# Chorismate Mutase Domain Binder: Heavy- and Light-Chain Substitutions

Target, the chorismate mutase domain-containing protein from Holdemania: MQDSLQQAREMINEIDAQMAELFEKRMSAVRQVLAYKRKHQLPILDASREQIVIEKGCALIQDPELKPYYEELLIKQMELSRRYQQVLLETK

Starting antibody Fv, heavy chain then light chain, each numbered sequentially: VH: QVQLQQSGPELVKPGASVKISCKASGYDFEKYFISWVKQRPGEGPEWIGRIYIGSGIISSTGKFKDKATLTADKSSNTAYIHLSSLTSEDSAVYFCARTTSAPFDVYWGQGTTLTVSS VL: DIQMTQSPASLSASVGEAVTITCRLSENVGRVLAWYQQKQGKSPQLLVYRASTLAEGVPSRFSGSGSGTQFSLKINSLQPEDFGTYYCQHYVSAPYTFGGGTKLEIK

All structures and outcomes here are computed, not measured, so real binding may differ from what the models predict.

## Heavy-chain S55A / light-chain A94F

Classify the heavy-chain S55A / light-chain A94F mutant as affinity-enhancing, affinity-reducing, or neutral toward the target. The first site is in CDR-H2, the second in CDR-L3.

Prediction: Affinity-reducing, by a large margin. In the starting design, the backbone of heavy-chain S55 hydrogen-bonds to target R82, while light-chain A94 has no steady contact. The mutant has no reliably modelled placement, so its new contacts can't be read. The bulk of phenylalanine may be a problem, but the pair doesn't show which substitution matters. The starting design remains the current lead.

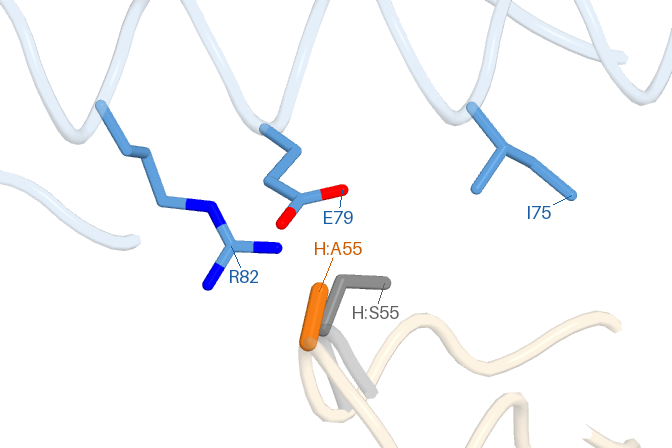
Heavy-chain S55A near target I75, E79 and R82, laid onto the earlier design's pose, with the old side chain gray, the new one orange and target residues blue. Each close-up shows one of several predicted models, with close polar atoms joined by dashes; the text goes by what most predictions agree on, which may be fewer bonds.

## Heavy-chain A102G / light-chain N28I

Does combining A102G in CDR-H3 with N28I in CDR-L1 reduce the binder's affinity for the target?

Prediction: Yes, it is expected to reduce it greatly. Heavy-chain A102 packs against target P68 and Y69 in the current lead, and light-chain N28 only grazes target P64. The model gives no trustworthy pose for the mutant. Glycine removes the small nonpolar side chain that alanine offers to P68 and Y69, which may contribute, though N28I is not separated from it. The current lead stays unchanged.

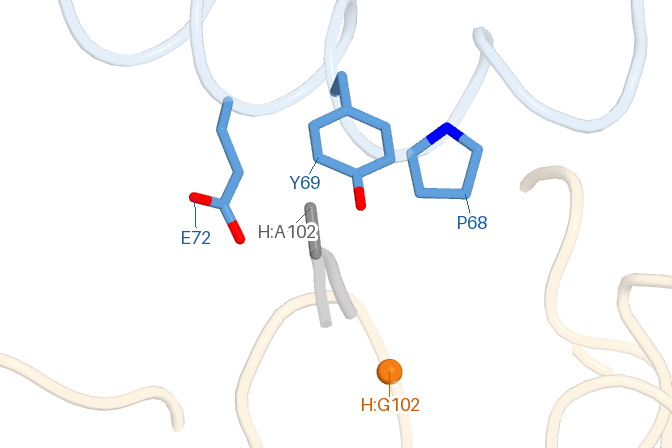
Heavy-chain A102G near target P68, Y69 and E72, with the variant laid onto the earlier design's pose.

## Light-chain G30D

If we introduced G30D in CDR-L1, should we expect the binder to improve?

Prediction: No, expect a decline. Light-chain G30 lies lightly against target P64 and E65 in the current lead. The mutant's placement is too uncertain to give new contacts. A plausible reason is charge: aspartate brings a negative group to a spot beside the acidic E65. G30 is kept.

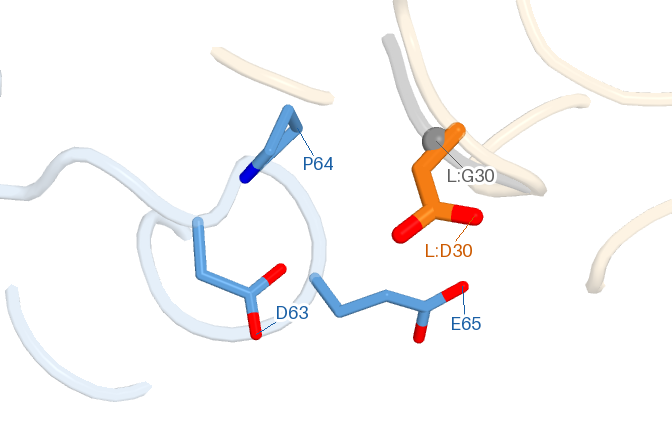
Light-chain G30D near target D63, P64 and E65.

## Heavy-chain G54E / heavy-chain T100K

Classify the heavy-chain G54E/T100K mutant, which adds an acid in CDR-H2 and a base in CDR-H3, as affinity-enhancing, affinity-reducing, or neutral.

Prediction: Affinity-enhancing. Neither original residue has a steady target contact. In the mutant, heavy-chain E54 forms a salt bridge with target R82, although it also sits near the like-charged E79, and K100 lightly touches target E72. Some contacts go: the S55 backbone hydrogen bond to R82, I57 packing on I75, and the light-chain Y96 hydrogen bond to E71. The new charge pairing may outweigh these, but the two substitutions are not separated. Both carry forward into the new current lead.

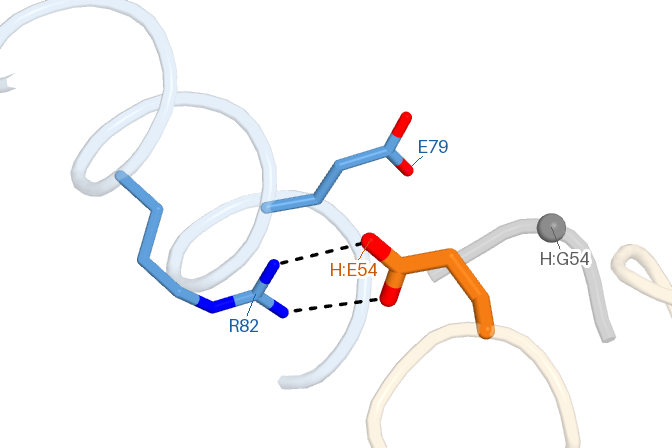
Heavy-chain G54E near target E79 and R82.

## Heavy-chain S55A / light-chain Y96H

Does pairing S55A in CDR-H2 with Y96H in CDR-L3 reduce the binder's affinity for the target?

Prediction: No, it is expected to raise it. Heavy-chain position 55 makes the same light contacts with target L45, A47, E50 and R82 whether it is serine or alanine. Light-chain Y96 just touches target E71, and H96 has no steady contact. The visible gain is elsewhere: heavy-chain K31 now forms a salt bridge with target E79, a favorable pairing of opposite charges that may help. Neither substitution can be credited alone. S55A also appeared in the first mutant, so its effect seems to depend on its partner or on the rest of the design. Both substitutions join the current lead.

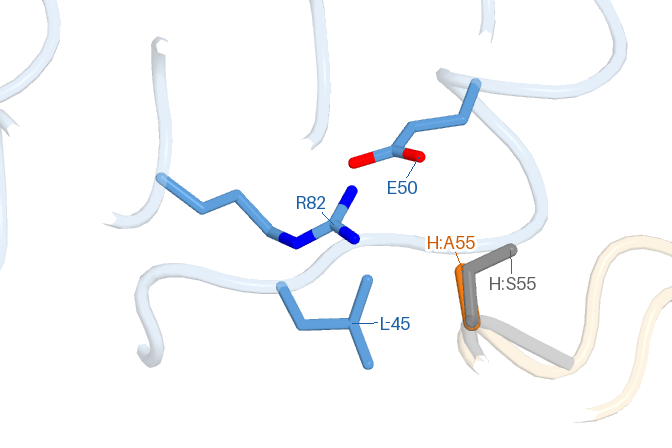
Heavy-chain S55A near target L45, E50 and R82.

## Light-chain S93N

If we introduced S93N in CDR-L3, should we expect the binder to improve?

Prediction: No, expect no meaningful change. Neither light-chain S93 nor N93 has a steady contact with the target. Exchanging one uncharged polar residue for another away from the interface gives the model little to respond to. The current lead keeps S93.

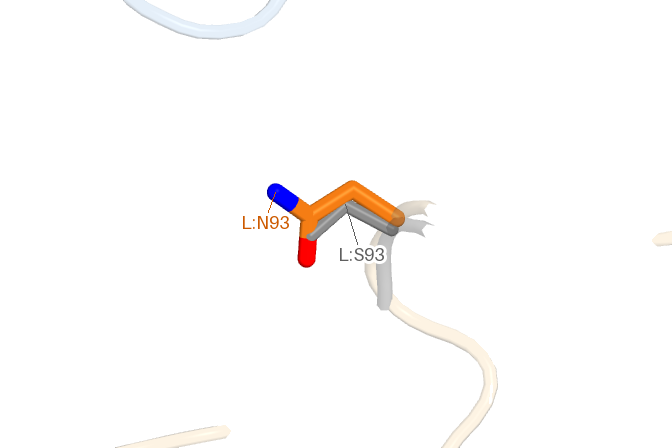
Light-chain S93N, with no target residue close enough to be drawn.

## Heavy-chain E54I / heavy-chain K100R

Classify the heavy-chain E54I/K100R mutant, with one site in CDR-H2 and the other in CDR-H3, as affinity-enhancing, affinity-reducing, or neutral.

Prediction: Affinity-reducing. Heavy-chain E54 gives up its salt bridge with target R82, and I54 only brushes target E79. The K31 salt bridge with E79 disappears too, as does I57 packing on E50 and Q51. An A55 backbone hydrogen bond to R82 and I57 packing on I75 appear, but seemingly don't compensate. K100 and R100 touch E72 equally lightly, so the loss of charge at position 54 is the likelier cause, though not an isolated one. The current lead keeps E54 and K100.

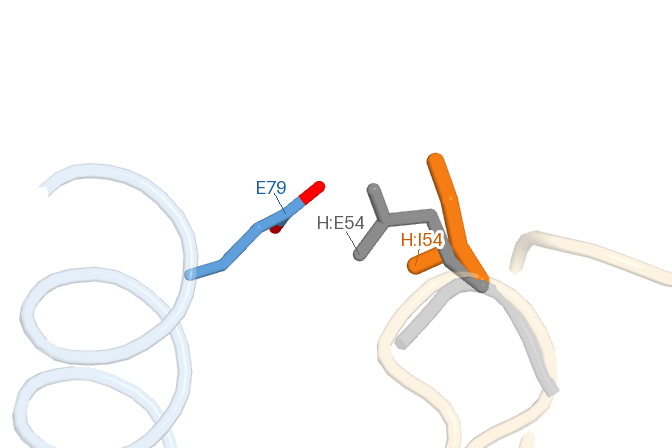
Heavy-chain E54I near target E79, with the old binder laid onto the new pose.

## Heavy-chain A55S / light-chain V29R

Does restoring serine with A55S in CDR-H2, together with V29R in CDR-L1, reduce the binder's affinity for the target?

Prediction: Yes, a large reduction is expected. Heavy-chain position 55 keeps its light contacts with target L45, A47, E50 and R82. Light-chain V29 grazes P64 and E65, whereas R29 grazes only P64. Heavy-chain S59 even gains a hydrogen bond to target Q51. These contacts don't explain so large a drop, and the pair leaves the responsible substitution unknown. A55 and V29 stay in the current lead.

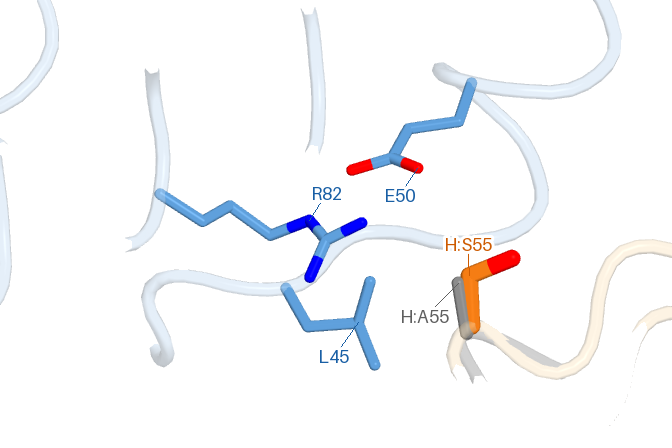
Heavy-chain A55S near target L45, E50 and R82.

## Heavy-chain T99I

If we introduced T99I in CDR-H3, should we expect the binder to improve?

Prediction: Yes, improvement expected. The contacts don't show why: neither heavy-chain T99 nor I99 steadily touches the target, and A102 loses its packing on target E72. Because this substitution is tested alone, the predicted gain does belong to it. An indirect effect within the antibody is possible, but unproven. I99 enters the new current lead.

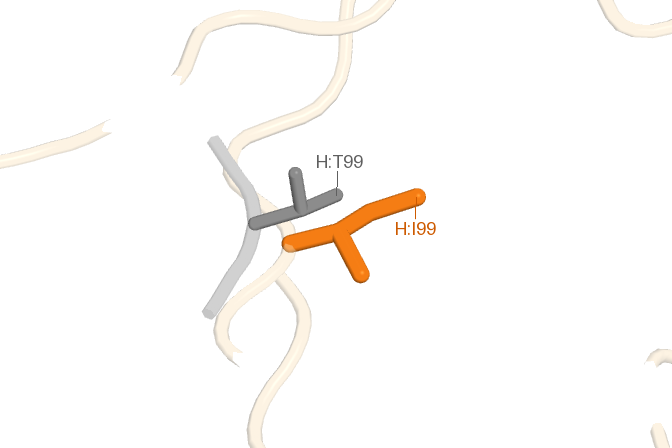
Heavy-chain T99I, with no target residue close enough to be drawn.

## Heavy-chain S101M / light-chain V32H

Classify the heavy-chain S101M / light-chain V32H mutant, altered in CDR-H3 and CDR-L1, as affinity-enhancing, affinity-reducing, or neutral.

Prediction: Affinity-reducing. Heavy-chain S101 packs on target P68, but M101 makes only slight contact with P68 and E71. Light-chain H32 appears to do more than V32: it keeps the packing on target E65, adds packing on P68, and hydrogen-bonds to the E65 backbone. Light-chain N28 also packs on P64. The weaker contact from the larger methionine may be what costs affinity, but the substitutions came together. The current lead retains S101 and V32.

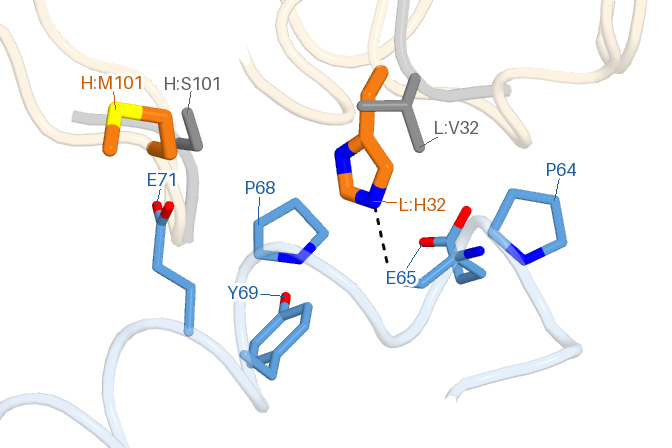
Light-chain V32H and heavy-chain S101M near target P64, E65, P68, Y69 and E71.

## Heavy-chain K100R / light-chain R50Y

Does joining K100R in CDR-H3 with R50Y in CDR-L2 reduce the binder's affinity for the target?

Prediction: No, it is expected to leave it about as is. Heavy-chain K100 forms a salt bridge with target E72 in the current lead, and R100 preserves it, as expected for another positively charged residue. Light-chain R50 forms a salt bridge with target E65, which Y50 replaces with a hydrogen bond and packing on the same residue. The current lead keeps K100 and R50.

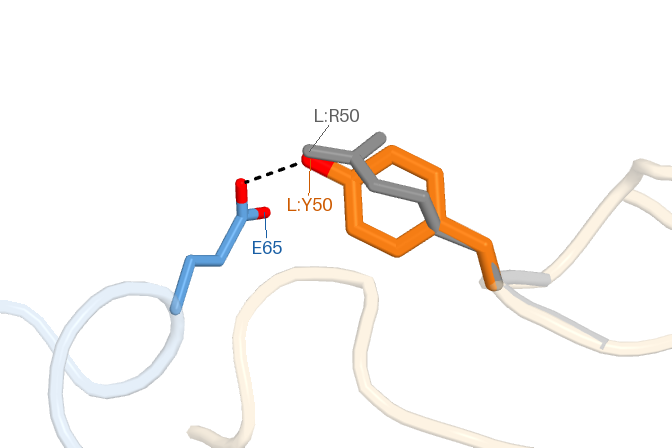
Light-chain R50Y near target E65.

## Light-chain G30K / light-chain V32F

If we introduced G30K and V32F together in CDR-L1, should we expect the binder to improve?

Prediction: No, expect a steep decline. In the current lead, light-chain G30 makes slight contact with target P64 and E65, while V32 packs on E65. The mutant can't be placed with confidence. A positive charge near acidic E65 might look attractive, so charge alone doesn't account for the result; the added size of both side chains may be the difficulty. Their separate effects are unknown, and G30 and V32 remain.

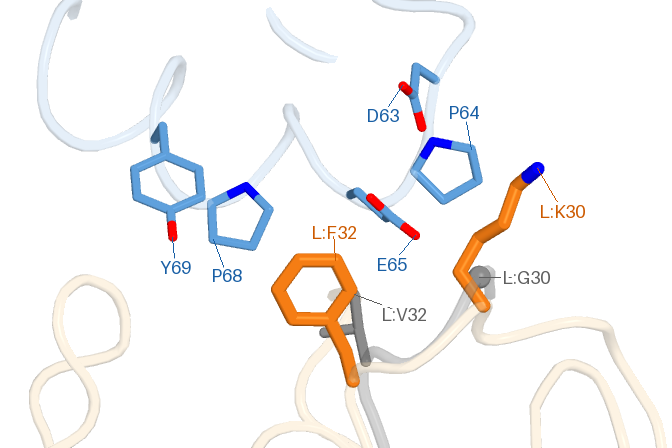
Light-chain V32F and G30K near target D63, P64, E65, P68 and Y69.

## Light-chain G30D, in the later lead

Classify the light-chain G30D mutant, now built on the updated current lead, as affinity-enhancing, affinity-reducing, or neutral.

Prediction: Affinity-reducing. This time the pose can be read. Light-chain D30 packs on target P64 and E65, but its negative charge sits close to those of D63 and E65. The neighboring R31 also loses its backbone hydrogen bond to E65. Like-charge repulsion is a reasonable inference, and it fits the same substitution's earlier result. G30 stays.

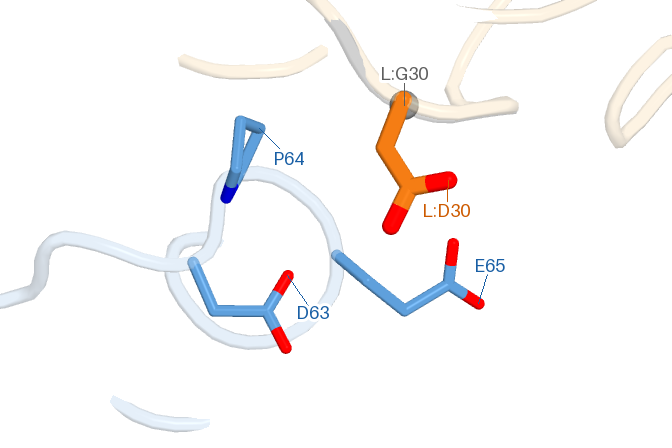
Light-chain G30D near target D63, P64 and E65, in the later design.

## Heavy-chain K31R / heavy-chain P103F

Does combining K31R in CDR-H1 with P103F in CDR-H3 reduce the binder's affinity for the target?

Prediction: No, it is expected to leave it nearly unchanged. Heavy-chain R31 maintains the salt bridge that K31 makes with target E79, consistent with their shared positive charge. F103 packs on target Y69, where P103 makes only light contact, and A102 gains packing on E72. The extra contacts bring no clear predicted benefit. The current lead keeps K31 and P103.

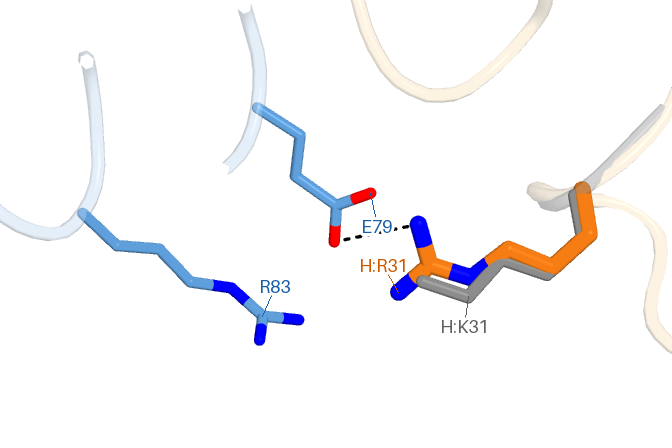
Heavy-chain K31R near target E79 and R83.

## Heavy-chain Y52I / heavy-chain E54P

If we introduced Y52I and E54P together in CDR-H2, should we expect the binder to improve?

Prediction: No, expect a decline. Heavy-chain I52 still packs on target I75, as Y52 does. P54, however, has no steady contact, so the E54 salt bridge with target R82 is gone. New F33 packing on E71 and an R50 hydrogen bond to Q51 don't appear to make up for it. The missing charge at position 54 is a likely contributor, though Y52I may matter too. Y52 and E54 are retained.

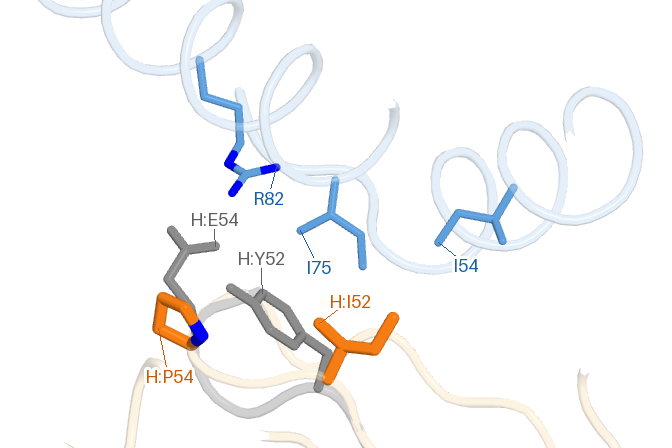
Heavy-chain Y52I and E54P near target I54, I75 and R82.

## Heavy-chain E54W

Classify the heavy-chain E54W mutant, a single substitution in CDR-H2, as affinity-enhancing, affinity-reducing, or neutral.

Prediction: Affinity-reducing, and strongly so. Heavy-chain W54 packs on target E79, R82 and R83, and the A55 backbone gains a hydrogen bond to R82. Yet the E54 salt bridge with R82 is lost. Tryptophan's broad aromatic surface can't supply the negative charge that matches this arginine, which probably matters more here than the added contact. E54 stays in the current lead.

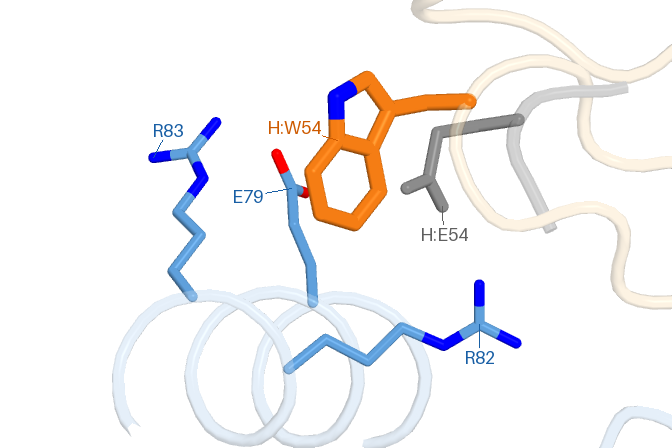
Heavy-chain E54W near target E79, R82 and R83.

## Heavy-chain A102S

Does A102S in CDR-H3 reduce the binder's affinity for the target?

Prediction: No, it is expected to leave it about as is. Heavy-chain S102 keeps the packing that A102 makes on target P68 and Y69, and adds a hydrogen bond to target E72. Serine is similarly small, which may be why the packing survives, but the additional polar contact brings no clear gain. The current lead keeps A102.

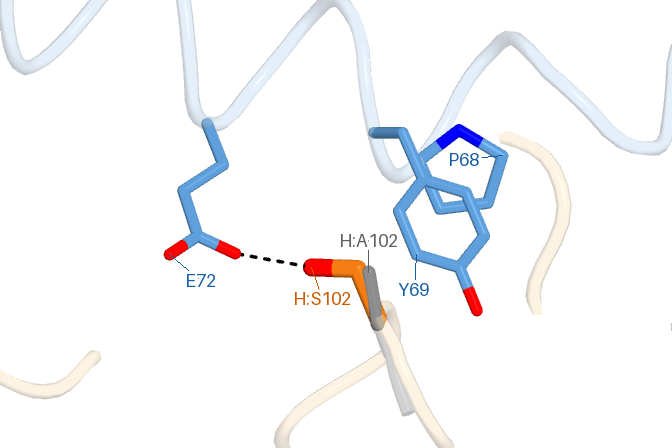
Heavy-chain A102S near target P68, Y69 and E72.

## The final lead

Which design does the series end with? It is the lead carrying heavy-chain G54E, S55A, T99I and T100K with light-chain Y96H. It is predicted to be far better than the starting design, and its modelled interface is held with moderate confidence.

Final design: VH: QVQLQQSGPELVKPGASVKISCKASGYDFEKYFISWVKQRPGEGPEWIGRIYIEAGIISSTGKFKDKATLTADKSSNTAYIHLSSLTSEDSAVYFCARIKSAPFDVYWGQGTTLTVSS VL: DIQMTQSPASLSASVGEAVTITCRLSENVGRVLAWYQQKQGKSPQLLVYRASTLAEGVPSRFSGSGSGTQFSLKINSLQPEDFGTYYCQHYVSAPHTFGGGTKLEIK

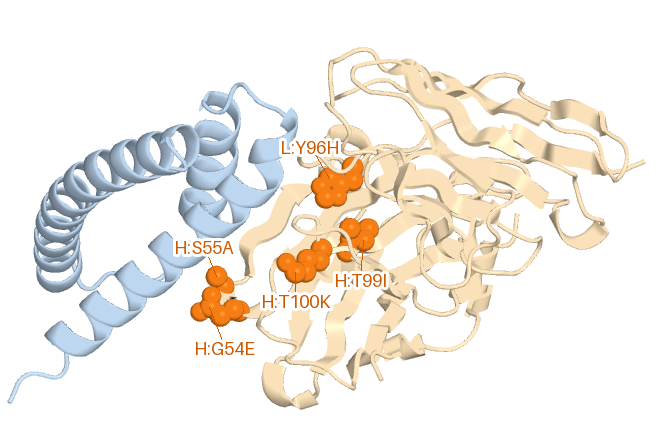
The whole final complex, with the target pale blue, the binder pale orange, and the side chains that differ from the start shown as orange spheres.

## What this target wants from a binder

What do the predictions favor? Above all, charges that complement the target's. On the heavy chain, they favor an acid at position 54 to meet target R82: isoleucine, proline and tryptophan there all do worse, with tryptophan tested alone. Positive residues suit positions 31 and 100, facing E79 and E72, and lysine and arginine seem interchangeable at both. Heavy-chain R50 pairs with target E71 in the final model but is never varied.

Nonpolar contact fills in between the charges. Heavy-chain F33, Y52 and I57 pack on the target's helices, while small residues at 101 and 102 sit against P68 and, at 102, Y69. Alanine and serine are equivalent at 102; glycine at 102 and methionine at 101 appear only in weaker pairs, so doubt remains. Isoleucine at 99 is favored without a visible contact to explain it.

On the light chain, position 50 can meet E65 through arginine or, apparently, tyrosine. Glycine is the safest choice at position 30: aspartate fares worse twice, and lysine fails in company with V32F. Valine at 32 is also the cautious choice, since its replacements were tested only in pairs. The main things to avoid are acids beside D63 and E65, and trading a matched charge for bulk: more contact does not reliably mean stronger predicted binding.